Engineer: The target is an OB domain-containing protein: MKISELVPKQGNVELEEVEVTEKGEIREFSKFGKPGRVCNITVKDDTGSVQMTLWNEQIDEVKEGDKLKITDGWVGEWQGEKQLSTGRNGKFEVLK

The starting design is an 81-residue minibinder: GEEEEEESEEDAEAEAEQILFRLYAYEPRLARALFRQFKGGNFRAFLRLIRRFARRNRMTRRMTRFLARMLIRDILEALAQ

Backbone model:
């Protein structure tokens, strides 16, 4: 499927190849004394772009310019904007 | 699937988890208040805070139930350490 086809509350998202065009600032937070990190990235394909949320170790795996394959991803919504993520069951792979 | 556009349990849980992480990341004062109310046994206040947050974020009832369950689990784990 393509980025332009994504809708909120959609699971089983399959994106064959998207390019990371921007890696946002890493925000650190505390979960009742345990550390956490979040970073929003922008990914694109030939149909559009979407914000993708990375958590914790995922952040360290991704750089601007990387190509990602997303399997069983999830599209949510935050403050009126679509947010792609792996969710509970999904994954991404950095393509070489 | 079926023709009905229902939010699946897996979809609701996945979105609730993402929203919960955003609560921790972007609303640390609310997270602390939720912890304090639950720890103090003030469950009506705890639920009121959750419902207010859920309304701001346009969460479904199913999503809100998952968020509450995961939040309680996290609080209980923190109290047990």
């Amino acid at each position: 499927m393509k980025i332009s086809e994504l809708v909120p509350k959609q699971g089983n998202v399959e994106l064959e190849e998207v390019e990371v065009t921007e890696k946002g600032e890493i925000r650190e937070f505390s979960k009742f004394g345990k550390p956490g990190r979040v970073c929003n990235i922008t990914v694109k394909d030939d149909t559009g772009s979407v914000q993708m949320t990375l958590w914790n170790e995922q952040i360290d795996e991704v750089k601007e310019g990387d190509k990602l394959k997303i399997t069983d991803g999830w599209v949510g919504e935050w403050q009126g904007e679509k947010q792609l993520s792996t969710g509970r069951n999904g994954k991404f792979e950095v393509l070489k | 699937g079926e023709e009905e556009e229902e939010e699946s349990e897996e979809d609701a849980e996945a979105e609730a988890e993402q929203i919960l992480f955003r609560l921790y990341a972007y609303e640390p004062r609310l997270a602390r208040a939720l912890f304090r109310q639950f720890k103090g046994g003030n469950f009506r206040a705890f639920l009121r805070l959750i419902r207010r947050f859920a309304r701001r974020n346009r969460m479904t009832r199913r999503m809100t139930r998952f968020l509450a369950r995961m939040l309680i689990r996290d609080i209980l784990e923190a109290l047990a350490q």

How does it sit?

Analyst: Helix 1 lies across the target's strands, meeting target W55, W74 and W78, while helices 2 and 4 gather around target F32 in a loop. These structures and every effect on binding are computed rather than measured, however plausible they sound.

Engineer: Explain what E15Y does to binding.

Analyst: It leaves predicted binding about unchanged. Glutamate and tyrosine both rest against target W74 from helix 1, and a new salt bridge elsewhere brings no evident benefit. The starting design remains our template.

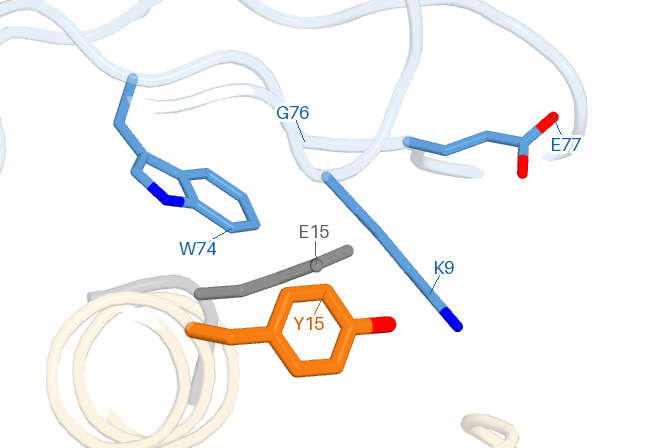
E15Y, with the old side chain gray, the new one orange, and target K9, W74, G76 and E77 blue. Each close-up shows one of several predicted models, with close polar atoms joined by dashes; some don't hold up in repeat predictions, and the text doesn't count them.

Engineer: Is A31G likely to be harmful?

Analyst: No, it's predicted to be neutral. This helix 2 position only grazes target F32 with or without its methyl group. The template keeps alanine.

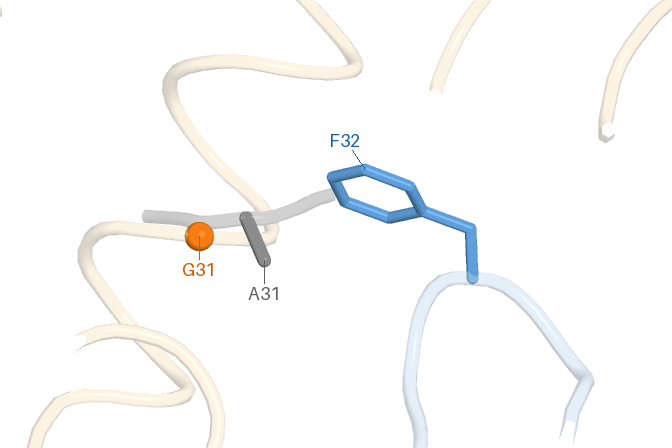
A31G beside target F32.

Engineer: How would you characterise the impact of I19V on the bound state?

Analyst: The modelled bound state is about as stable. Isoleucine in helix 1 reaches target W78, while the shorter valine makes no lasting contact, so that touch seems dispensable. Isoleucine stays.

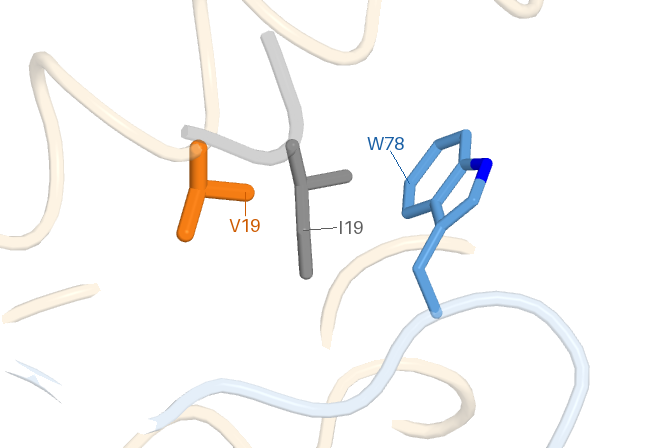
I19V beside target W78.

Engineer: Tell me whether R22F affects binding.

Analyst: It seems to: predicted binding improves. Arginine in helix 1 hydrogen-bonds to target T53 and lies against target W55, W78 and Q83. Phenylalanine gives up the bond but contacts all four. A site lined by two tryptophans probably suits a nonpolar ring better than a charge. This variant becomes the template.

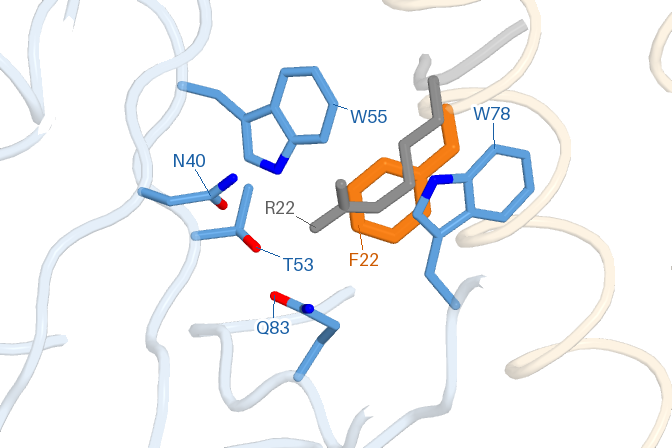
R22F among target T53, W55, W78 and Q83.

Engineer: Is F22K something I'd regret ordering?

Analyst: Probably; predicted binding gets worse. Lysine still meets both tryptophans and hydrogen-bonds to target T53 and Q83, but other helix 1 contacts disappear. Those bonds apparently don't repay the cost of partly burying a charge. Phenylalanine stays.

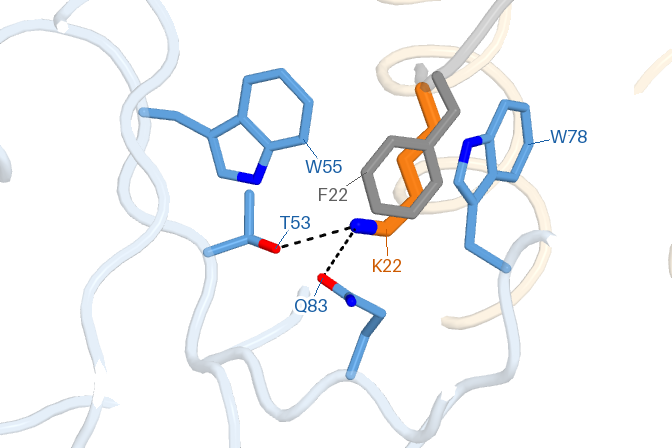
F22K among target T53, W55, W78 and Q83.

Engineer: If we make Y26N, do we lose affinity?

Analyst: Yes, predicted affinity falls. Tyrosine in helix 1 leans on target R27 and hydrogen-bonds to target N40. Asparagine instead bonds to target R27 and touches target W78, while binder L71 leaves target F32. The ring's reach and surface may be what's missed, and we keep it.

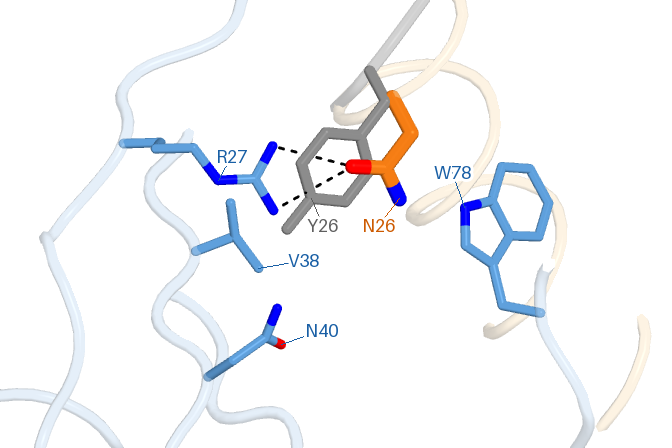
Y26N with target R27, V38, N40 and W78.

Engineer: What does A14R do to binding?

Analyst: It enhances predicted binding. Alanine in helix 1 contacts only target W74. Arginine keeps that, reaches target N89, forms a salt bridge with target D72 and hydrogen-bonds to the backbone of target D72 and T86. Binder E15 also gains a bond to target W74. A long, positive side chain seems to find partners that alanine can't. This is the new template.

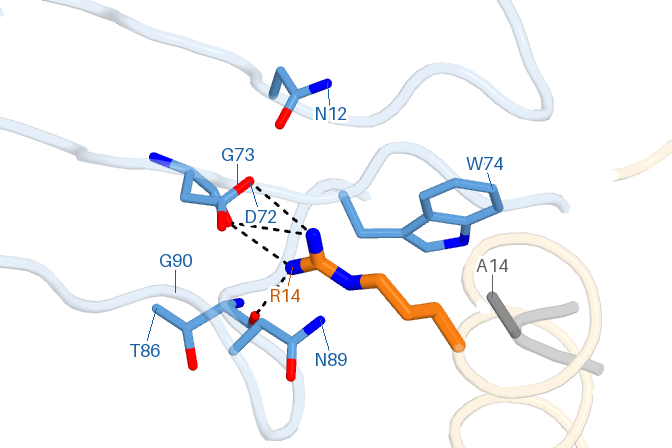
A14R with target D72, W74, T86 and N89.

Engineer: Is Y24A likely to harm binding?

Analyst: Yes, it's predicted to be harmful. Tyrosine in helix 1 covers target F29, K31 and F32, whereas alanine misses F32. Contacts elsewhere come and go, but the lost aromatic packing is a plausible cause. Tyrosine stays.

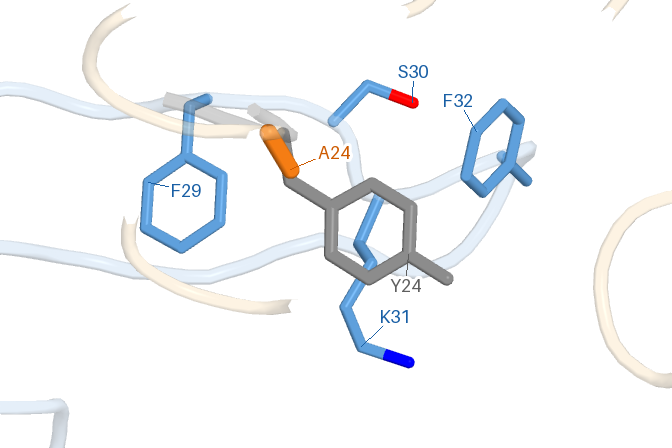
Y24A with target F29, K31 and F32.

Engineer: What is the impact of D74V on the bound state?

Analyst: The modelled bound state is greatly destabilised. Both side chains touch target K31 and F32 from helix 4, but only aspartate forms a salt bridge with that lysine. Binder A25 and L71 lose contacts too, suggesting the charge pair helps seat this whole region. We keep aspartate.

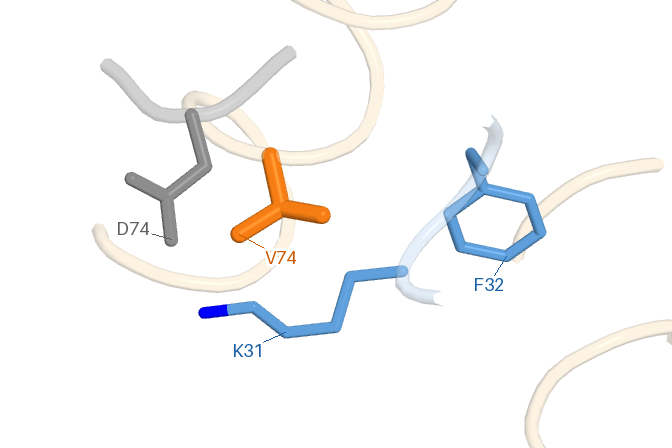
D74V beside target K31 and F32.

Engineer: Does L71R affect how the binder binds?

Analyst: It seems to: predicted binding weakens sharply. Leucine in helix 4 sits against target F32. The variant can't be placed reliably on the target, so its contacts are unknown. A charge may disrupt this nonpolar patch or the binder's own helix packing. Leucine stays.

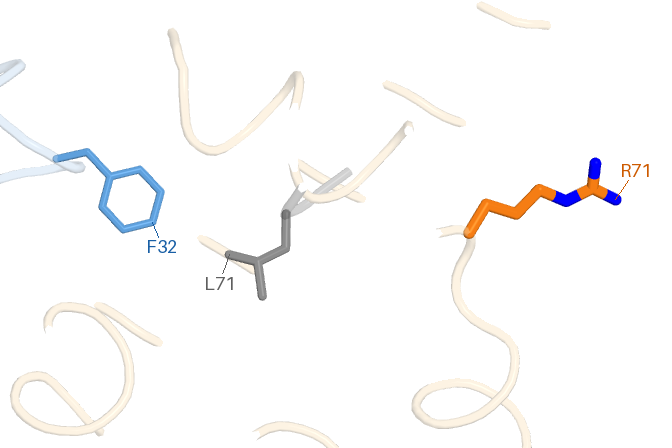
L71R near target F32, with the variant laid onto the template's pose.

Engineer: Would I regret ordering M63E, binding-wise?

Analyst: No, it improves predicted binding. Methionine in helix 4 hardly reaches target K9, whereas glutamate forms a salt bridge with it, the likely source of the gain. Binder N57 also picks up target W78, while binder L71 loses target F32. This variant becomes the template.

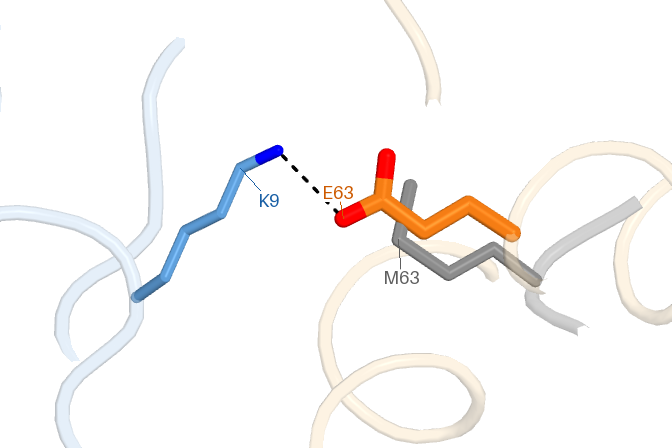
M63E beside target K9.

Engineer: If we make F22G, do we lose affinity?

Analyst: Yes, computed affinity drops. Glycine only brushes target W55 and W78, where the ring fits closely, and binder A25 loses its backbone bond to target R27. Glycine probably leaves a gap and may loosen the helix. We keep phenylalanine.

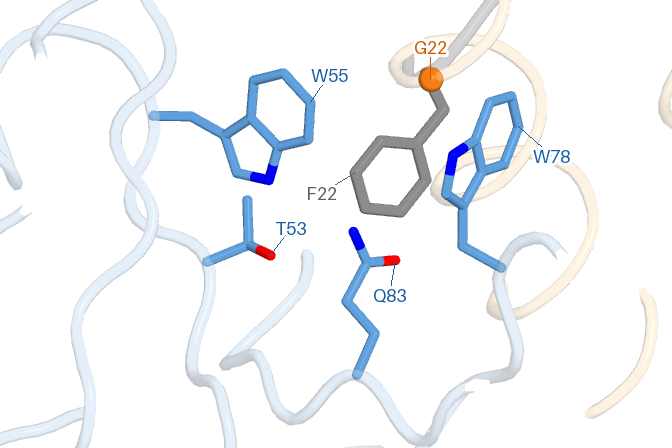
F22G among target T53, W55, W78 and Q83.

Engineer: Explain what D11G does to binding.

Analyst: It leaves expected binding much the same. Aspartate in helix 1 rests on target W74, and glycine scarcely touches it. That contact, like two lost elsewhere, appears to contribute little. The template stands.

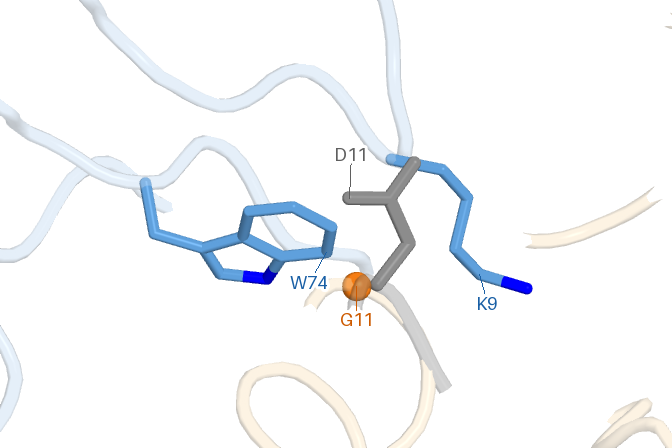
D11G with target K9 and W74.

Engineer: Is Q18L likely to be harmful?

Analyst: No, the prediction is neutral. Glutamine in helix 1 hydrogen-bonds to target S85 and the backbone of target Q83. Leucine trades those bonds for packing against target G76, which might be an even exchange. Glutamine stays.

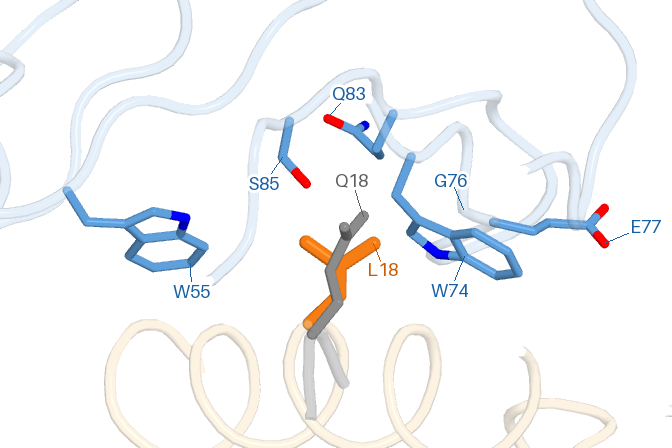
Q18L with target G76, Q83 and S85.

Engineer: How would you characterise the impact of Q18S on the bound state?

Analyst: Its predicted stability is essentially unaltered. Serine loses both bonds and merely skims target W74. With so little replacing them, the bonds seem to add little net strength, perhaps because water serves as well. The template is unchanged.

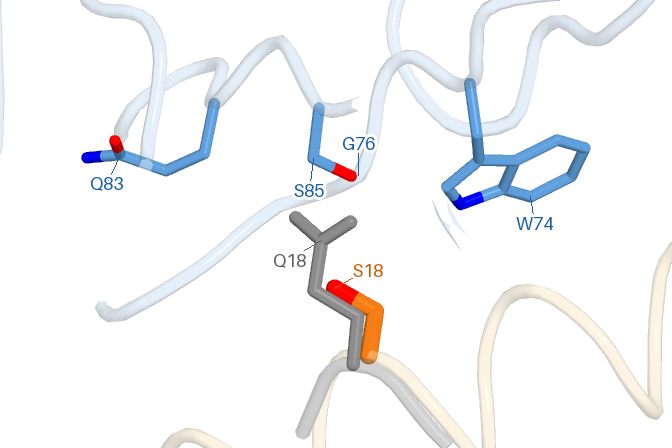
Q18S with target W74, Q83 and S85.

Engineer: Tell me whether E15R affects binding.

Analyst: It seems to: modelled binding weakens. In this template, glutamate touches target K9, W74 and G76, and hydrogen-bonds to target W74 and the backbone of target E77. Arginine keeps only the lysine contact, putting two positive charges together. Since uncharged tyrosine is tolerated in the starting design, repulsion is a likely cause. Glutamate stays.

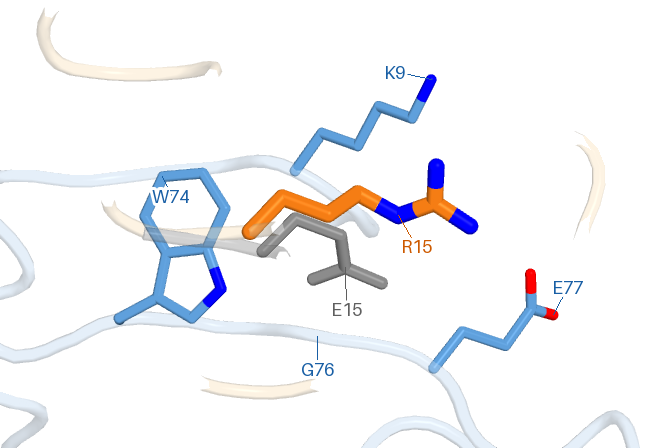
E15R with target K9, W74, G76 and E77.

Engineer: Is F22L something I'd regret ordering?

Analyst: Not really; predicted binding is about the same. Leucine loses target T53 and Q83 but holds target W55 and W78, and new contacts appear elsewhere. Nonpolar bulk seems to matter more here than aromaticity. The template keeps phenylalanine.

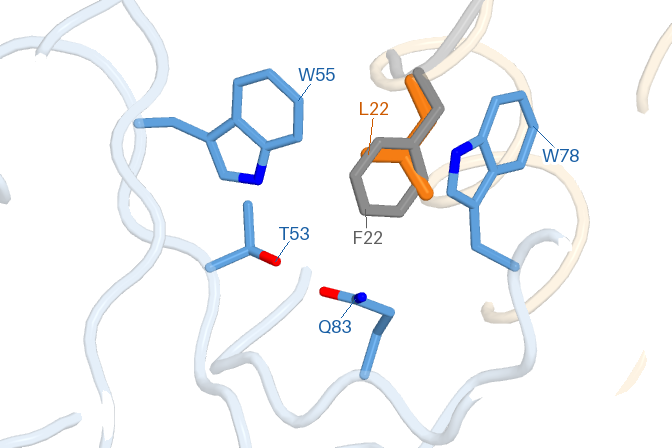
F22L among target T53, W55, W78 and Q83.

Engineer: If we make F35W, do we lose affinity?

Analyst: Yes, predicted affinity falls. Both rings meet target F32 from helix 2, so that contact doesn't explain it. Binder A78 loses target F32 and binder A25 loses target W55, which may reflect crowding by the larger ring. Phenylalanine stays.

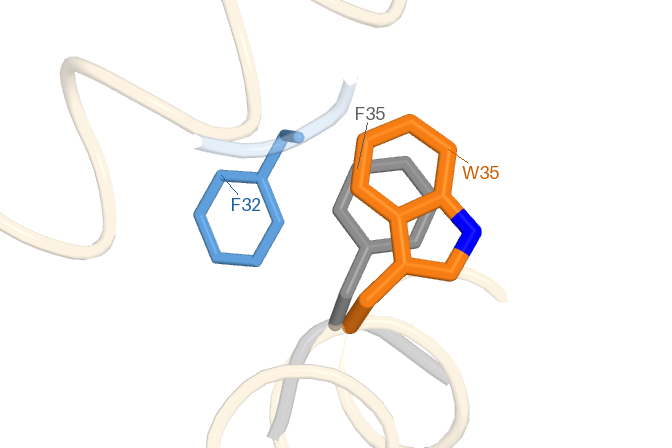
F35W beside target F32.

Engineer: Which design comes out best overall?

Analyst: The template carrying R22F, A14R and M63E, which has a confidently modelled interface and is predicted to bind far better than the start: GEEEEEESEEDAEREAEQILFFLYAYEPRLARALFRQFKGGNFRAFLRLIRRFARRNRMTRRETRFLARMLIRDILEALAQ

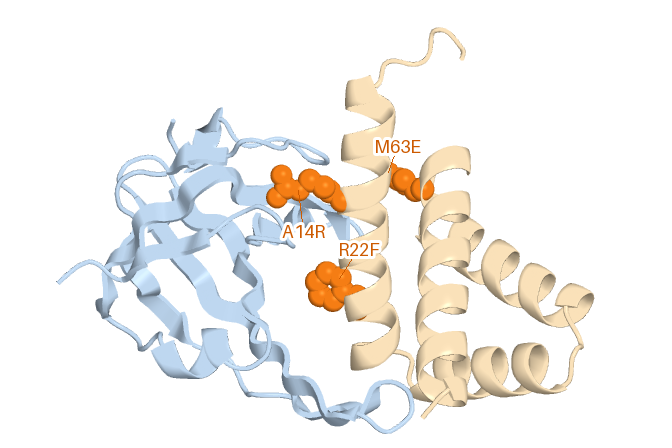
The final complex, with the target pale blue, the binder pale orange, and binder R14, F22 and E63 as orange spheres.

Engineer: What does this target want from a binder?

Analyst: The predictions favor nonpolar packing on its aromatic residues, with complementary charges around them. Binder position 22 does best with phenylalanine or leucine against target W55 and W78. Binder Y24 and Y26 outperform small replacements, and binder F35 and L71 suit the region around target F32. The favored charges are binder R14 facing target D72, binder E63 facing target K9, and binder D74 facing target K31.

Binder positions 11, 18, 19 and 31 tolerate the edits tried. On the binder, the predictions argue against a positive charge or glycine at 22, arginine at 15 and tryptophan at 35, and most strongly against arginine at 71 or trading the aspartate at 74 for valine.